# Designing a nanobody against a bacterial Clan AA aspartic protease

The target, a bacterial Clan AA aspartic protease: MGLTYAELKIENLFNNRSLQISALVDSGSVFMTIPEHIAAQLGFDSEEASTREVVLANAHRAVVPMVGPVRVWFGGRYCDLSALVLGDEPLLGAVPMEMMDLVRSPATQNLSVNPASPYIPVALTK

The starting nanobody, numbered sequentially along the chain: DVQLVESGGGLVQPGGSLRLSCAASGFTSSVKYYGWFRQAPGKEREFIGAIRRKGGSTFYAVSVKGRFTISRDNSKNTLYLQMNSLRPEDTAVYYCAATRSRVAIYDDFDYWGQGTLVTVSS

Co-folded model of the target and the binder:
């Protein structure tokens, strides 16, 4: 199984700055995660940001900056959430995928909107 | 390039209070978090709590929450640990620590003091 990347638009809702990003699809991760340089380009100040206590994959506990709200777009769907500022590449975790009702095809490993949800309006998926 | 020196340890009776100090020097403007840790004889080092240098947000281990308070005096580059309602299980060497990381991993700080002994005994 190879890595799956999703092409996303991410938007800071306070200042309307936005970026196109390539995020690693990682269903083993819970949250939306962006690196510091992306947060800065969106206009967030990670040094002034709130923090959240999290448990990392190695079971260590950590305090991580949290920025938001951001709007994340994929396939005509969007969700609004806070993102963790952590690591060196963006990660699309399980929560934003569930909020947008996204699935990864077993055959192609591509990310798509769940075909069983054809009537969910983009503006009402939250 | 950050030096940390703890003081204020000593003998205290159960139920008592004690305030520890940690003097920080060197390139302290690069520090993102300060923390307090402790190590009882024969046990692994235990995270007590941390304070963010900018903004002063605090975080505590469950074992001390409500009893211990971390604060800072920015003008003196001094970190404090106020310990109330002390118990014999709080007996340990107490260390202050600092990290330059924006992510404070509870058991992985960059700079450490030498420690100060706190004994809680009747």
């Amino acid at each position: 199984m190879g890595l799956t990347y999703a092409e996303l638009k991410i938007e800071n809702l306070f200042n309307n700055r936005s970026l196109q990003i390539s995020a690693l699809v990682d269903s083993g991760s819970v949250f939306m995660t962006i690196p510091e340089h992306i947060a800065a380009q969106l206009g967030f100040d990670s040094e002034e940001a709130s923090t959240r206590e999290v448990v990392l994959a190695n079971a260590h506990r950590a305090v991580v900056p949290m920025v938001g709200p951001v709007r994340v777009w994929f396939g005509g769907r969007y969700c609004d959430l806070s993102a963790l500022v952590l690591g060196d590449e963006p990660l699309l975790g399980a929560v934003p995928m569930e909020m947008m009702d996204l699935v990864r095809s077993p055959a192609t490993q591509n990310l798509s909107v769940n075909p069983a949800s054809p009537y969910i309006p983009v503006a009402l998926t939250k | 390039d950050v030096q940390l020196v703890e003081s204020g340890g000593g003998l205290v009776q159960p139920g008592g209070s004690l305030r520890l100090s940690c003097a920080a020097s060197g390139f302290t403007s690069s520090v993102k978090y300060y923390g307090w840790f402790r190590q009882a004889p024969g046990k692994e080092r235990e995270f007590i709590g941390a304070i963010r240098r900018k903004g002063g947000s605090t975080f505590y281990a469950v074992s001390v929450k409500g009893r211990f308070t971390i604060s800072r005096d920015n003008s003196k580059n001094t970190l404090y640990l106020q310990m109330n309602s002390l118990r014999p299980e709080d007996t340990a060497v107490y260390y202050c620590a600092a990290t330059r990381s924006r992510v404070a991993i509870y058991d992985d700080f960059d700079y450490w003091g030498q420690g100060t002994l706190v004994t809680v005994s009747s």

All structures and outcomes here are computed rather than measured, with each effect on binding judged by a model's score for the interface.

## Y33P

Problem: What happens when proline replaces Y33 in the binder's CDR1?

Solution: Y33P is inferior to the start by the score. Neither version can be placed reliably on the target, so contacts cannot explain the drop. The start remains the running best.

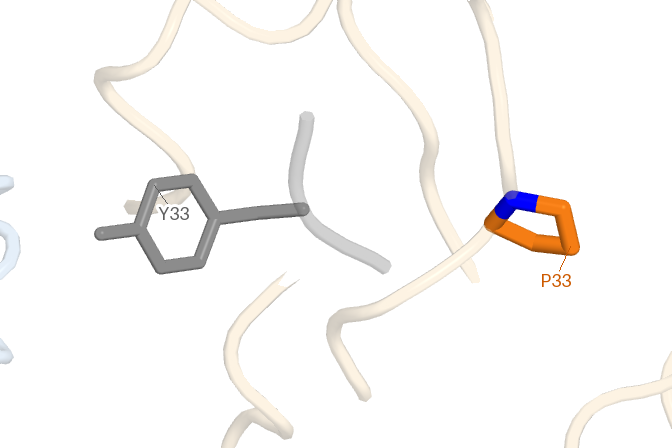
Y33P, with the old binder overlaid on the new pose, the old side chain gray and the new one orange; target residues, blue in close-ups, are too distant to appear. In every panel, a dashed line is a polar contact in that particular model; some don't hold up in repeat predictions, and the text doesn't count them.

## Y106L

Problem: How does leucine compare with tyrosine at binder position 106, in CDR3?

Solution: By the score, Y106L is inferior and is discarded. Leucine keeps some hydrophobic bulk but lacks the ring and hydroxyl. With the pose still uncertain, no particular contact can be blamed.

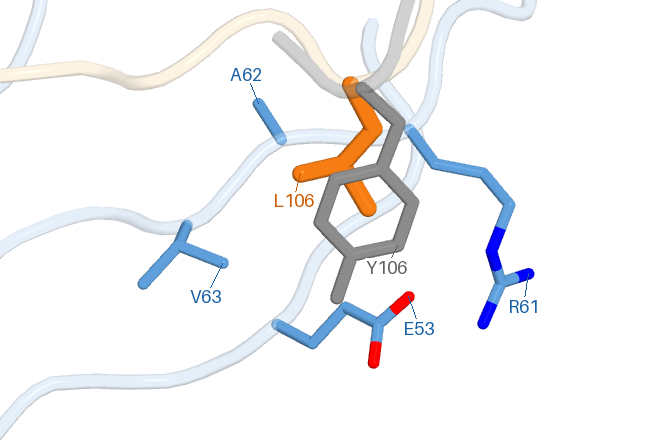
Y106L beside target E53, R61, A62 and V63.

## Y106S

Problem: And what about serine in place of the binder's Y106?

Solution: This design is also inferior to the start by the score. Serine offers a hydroxyl on a much shorter side chain. Together with leucine, it suggests that tyrosine's ring or reach matters, though no dependable pose confirms this.

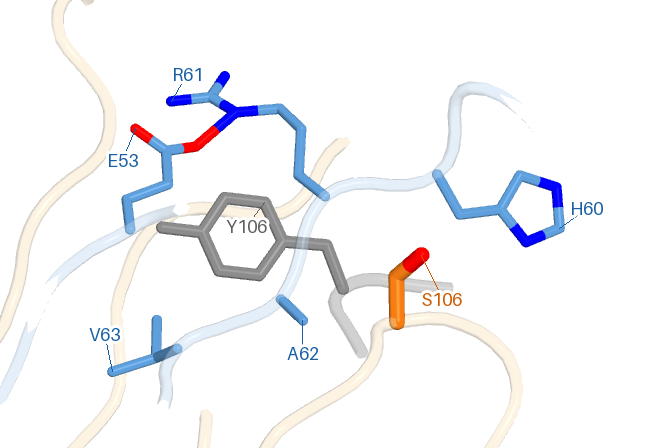
Y106S with target E53 and H60 through V63.

## A104S and Y106N

Problem: What comes of pairing A104S with Y106N in the binder's CDR3?

Solution: The pair is inferior by the score, leaving the start in place. Both changes introduce small polar groups, but the binding geometry stays unresolved and their effects cannot be separated.

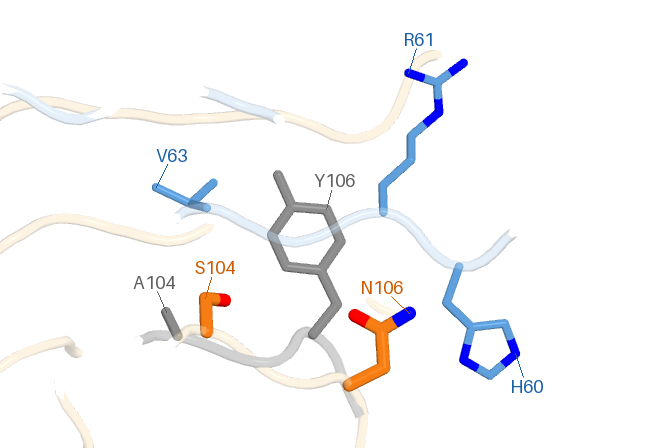
A104S and Y106N near target H60, R61 and V63, with the old binder overlaid on the new pose.

## R102D and I105N

Problem: How does the binder fare with R102D and I105N in CDR3?

Solution: It is inferior by the score, and neither change is kept. One reverses a charge and the other makes a hydrophobic position polar. Without a trustworthy pose, the cause remains open.

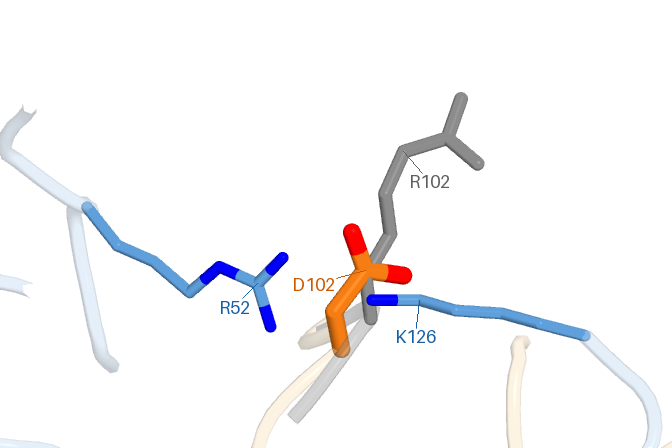
R102D near the target's R52 and K126, with the old binder overlaid on the new pose.

## G55A and A104L

Problem: What do G55A in the binder's CDR2 and A104L in its CDR3 do together?

Solution: This design is superior by the score and becomes the running best, carrying both changes forward. A credible pose emerges where there was none. Binder L104 rests against target V63, and their backbones share a hydrogen bond, while binder A55 only grazes target E47 and E48.

Target V63 lies in a strand, so leucine may help seat CDR3 along it. Neither change is tested alone, however.

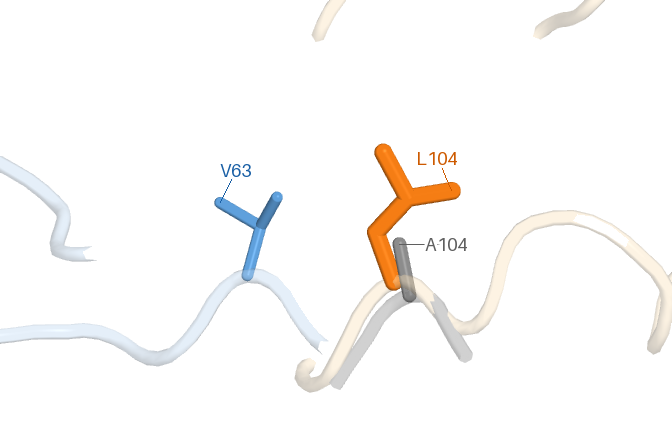
A104L beside target V63.

## R52K and Y106F

Problem: How does the binder respond to the conservative changes R52K in CDR2 and Y106F in CDR3?

Solution: The result is far inferior by the score and is set aside. In the running best, binder R52 hydrogen-bonds to the backbone of target S46, E47 and A49 and leans on T51. Binder Y106 hydrogen-bonds to target E53 and touches V63. After the changes, the pose becomes unreliable.

Lysine lacks arginine's broad array of hydrogen-bond donors, and phenylalanine lacks tyrosine's hydroxyl. Either loss could matter.

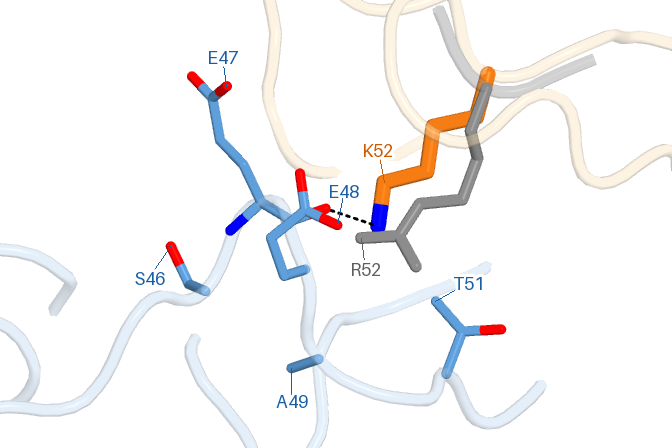
R52K with target S46 through A49 and T51.

## K54R and R102I

Problem: What follows from K54R in the binder's CDR2 and R102I in its CDR3?

Solution: Far superior by the score, this design is the new running best. Binder K54 lies against target E47 and E48 but forms a salt bridge only with D45, whereas R54 bridges to D45, E47 and E48. Binder R102 contacts and pairs with target E36, whereas I102 gives up that salt bridge and nestles against E36, S46, E47 and P65.

Arginine plausibly suits the acidic loop and isoleucine the neighboring surface, though their shares are unknown. The gain comes even as binder K32 loses its salt bridge to target E47, and binder Y106 its packing against target V63.

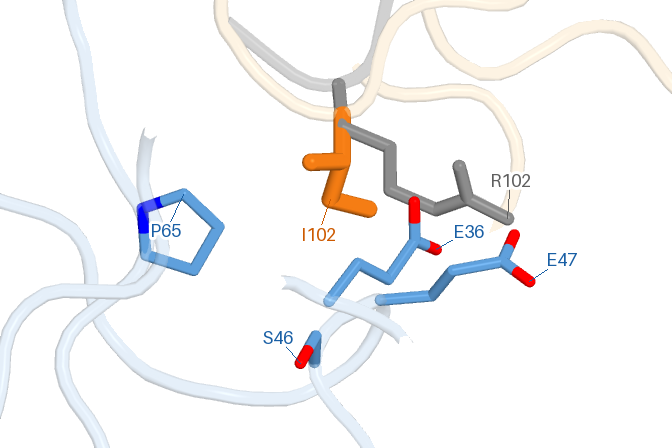
R102I among target E36, S46, E47 and P65.

## K32R

Problem: Does it matter whether binder position 32, in CDR1, holds lysine or arginine?

Solution: K32R is superior by the score and joins the running best. Lysine simply lies against target E47. Arginine keeps that contact and forms salt bridges with target E36 and E47, probably because its longer, wider charged end can span the helix and loop that carry them. Binder Y106 also regains its packing against target V63.

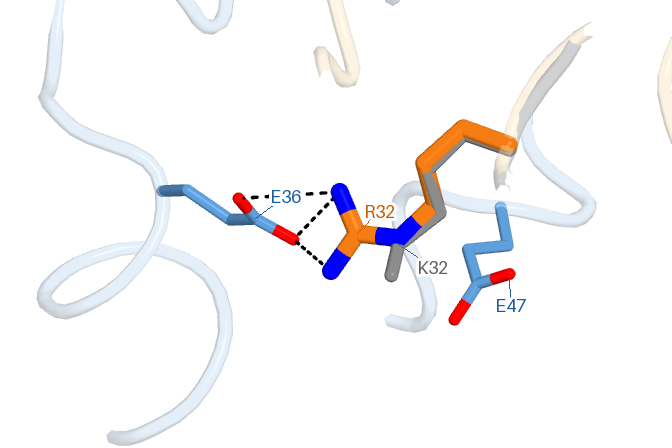
K32R with target E36 and E47.

## R32K and Y33I

Problem: What is the effect of R32K combined with Y33I in the binder's CDR1?

Solution: The combination is far inferior by the score, so R32 and Y33 stay. Binder K32 retains a salt bridge with target E47 but not E36. Binder Y33 brushes target T51 and V63, while I33 makes no lasting contact.

Binder R52 also loses its hydrogen bonds to the backbone of target S46, E47 and A49, bonding to that of V63 instead. New contacts from binder I102 to target V85 and binder Y106 to target E53 do not compensate. Since the drop exceeds the gain from K32R, Y33 may contribute by positioning R52 within the binder.

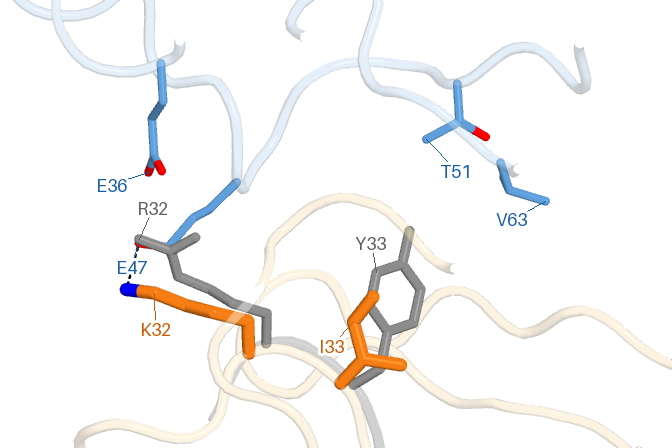
R32K and Y33I with target E36, E47, T51 and V63.

## R52N and F59L

Problem: Where do R52N and F59L, both in CDR2, leave the binder?

Solution: They leave it far inferior by the score and are dropped. Binder N52 only skims target E47, forfeiting arginine's backbone hydrogen bonds, and binder L59 hardly reaches target V63, which F59 packs against. Nearby, binder R53 loses its salt bridge to target E47, and binder R54 lets go of target E48.

This suggests that binder R52 anchors CDR2 on the acidic loop, although F59L may share responsibility.

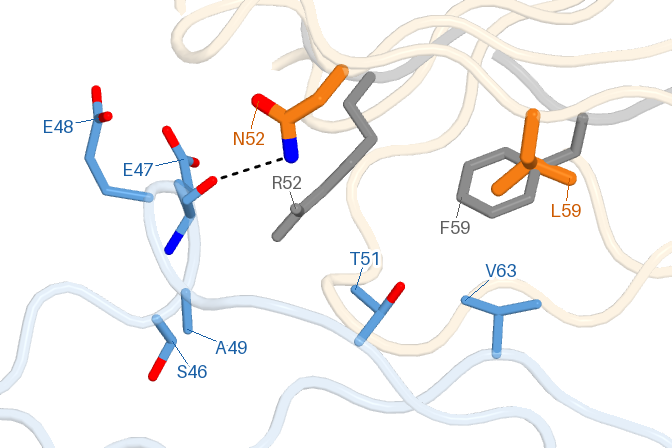
R52N and F59L with target S46 through A49, T51 and V63.

## R54K and I102T

Problem: How does a binder with R54K in CDR2 and I102T in CDR3 compare?

Solution: By the score it is far inferior, and the running best stands. Binder K54 keeps the salt bridge to target D45 but not those to E47 and E48. Binder T102 hydrogen-bonds to target E36 and still touches P65, but loses isoleucine's packing against S46 and E47. The new hydrogen bond apparently cannot offset the combined losses.

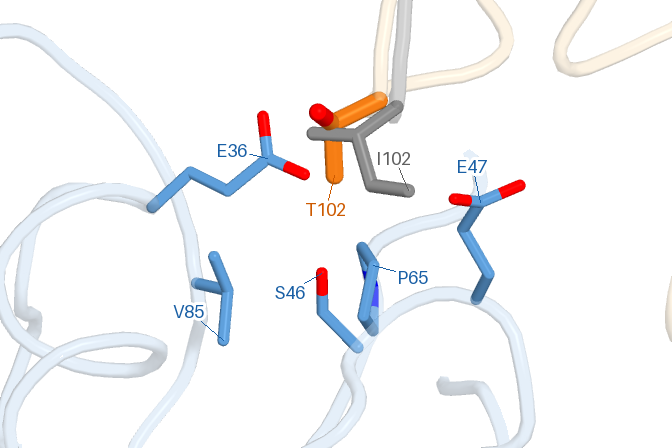
I102T with target E36, S46, E47, P65 and V85.

## R54S

Problem: What if the only change is R54S in the binder's CDR2?

Solution: The design is inferior by the score, so R54 is retained. Serine touches target E47 and hydrogen-bonds to its backbone, and binder Y106 gains a hydrogen bond to target E53. However, the salt bridges from position 54 to target D45, E47 and E48 vanish. This isolated change supports a role for arginine's charge and reach.

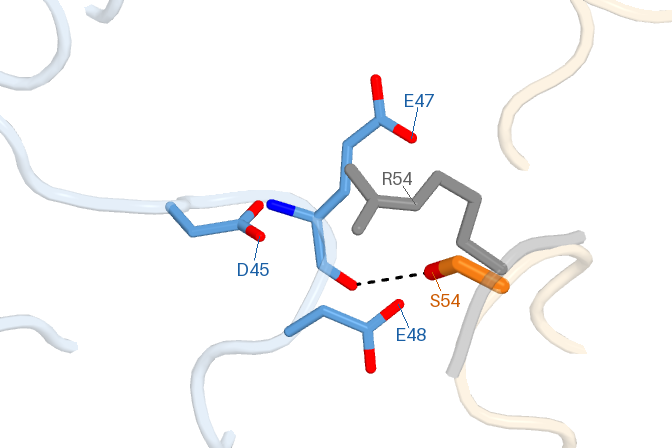
R54S beside target D45, E47 and E48.

## I102P

Problem: How does proline serve in place of I102 in the binder's CDR3?

Solution: I102P is inferior by the score and is not adopted. Of isoleucine's target partners, E36, S46, E47 and P65, proline keeps only E36. Its compact ring probably covers too little surface, and it may also constrain the loop.

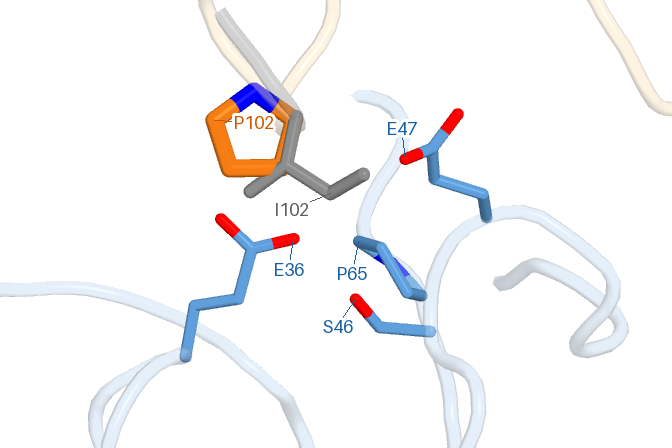
I102P with target E36, S46, E47 and P65.

## F59M

Problem: What does methionine do in place of F59 in the binder's CDR2?

Solution: The two designs are about level by the score, and the running best keeps F59. Packing against target V63 fades to a light touch, while binder Y106 gains a hydrogen bond to target E53. Either the ring contributes little or these shifts balance out.

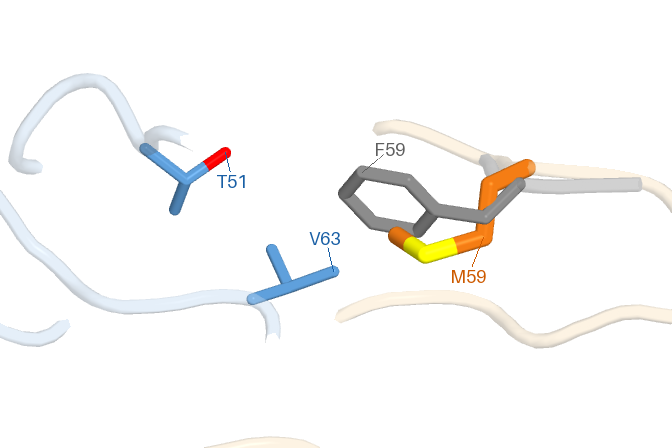
F59M near target T51 and V63.

## I102E and I105Y

Problem: What results from I102E together with I105Y in the binder's CDR3?

Solution: This pair is inferior by the score and is not kept. Binder E102 retains packing only against target E36 and puts a negative charge close to E36 and E47. Binder I105 merely brushes target L56, H60, R61 and A62, whereas Y105 settles against L56 and A62. Binder Y106 adds contacts with target E53 and R61.

Repulsion and lost packing at position 102 probably outweigh these additions, but the effect of I105Y alone is unknown.

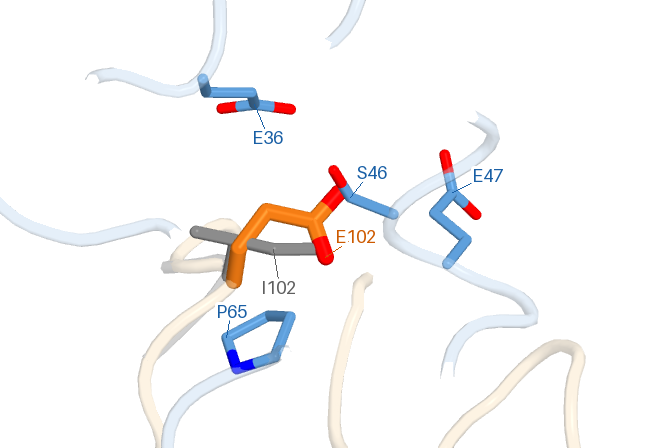
I102E among target E36, S46, E47 and P65.

## What this target wants from a binder

The best design overall carries K32R, K54R, G55A, R102I and A104L. It is far superior to the start by the score, and its interface is predicted with confidence.

Its sequence: DVQLVESGGGLVQPGGSLRLSCAASGFTSSVRYYGWFRQAPGKEREFIGAIRRRAGSTFYAVSVKGRFTISRDNSKNTLYLQMNSLRPEDTAVYYCAATRSIVLIYDDFDYWGQGTLVTVSS

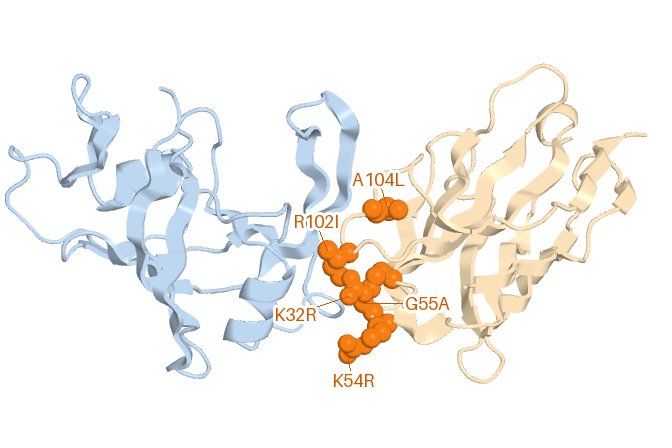
The whole final complex, with the target pale blue, the binder pale orange and side chains that differ from the start as orange spheres.

The predictions favor arginines facing the target's acidic patch. Binder R32 pairs with target E36 and E47, binder R53 with E47, and binder R54 with D45, E47 and E48, while binder R52 holds the backbone of that loop.

In CDR3 they favor hydrophobic side chains: binder I102 against target E36, S46, E47 and P65, binder V103 against target V64 and L86, and binder L104 and Y106 against target V63. L104 also supplies a backbone hydrogen bond to that strand. Binder position 59 accepts phenylalanine or methionine.

The predictions argue against treating lysine as equivalent to arginine, shortening binder R54, or putting proline and probably polar or acidic residues at position 102. They also favor keeping binder Y33 and Y106, since every design that replaces either is inferior by the score.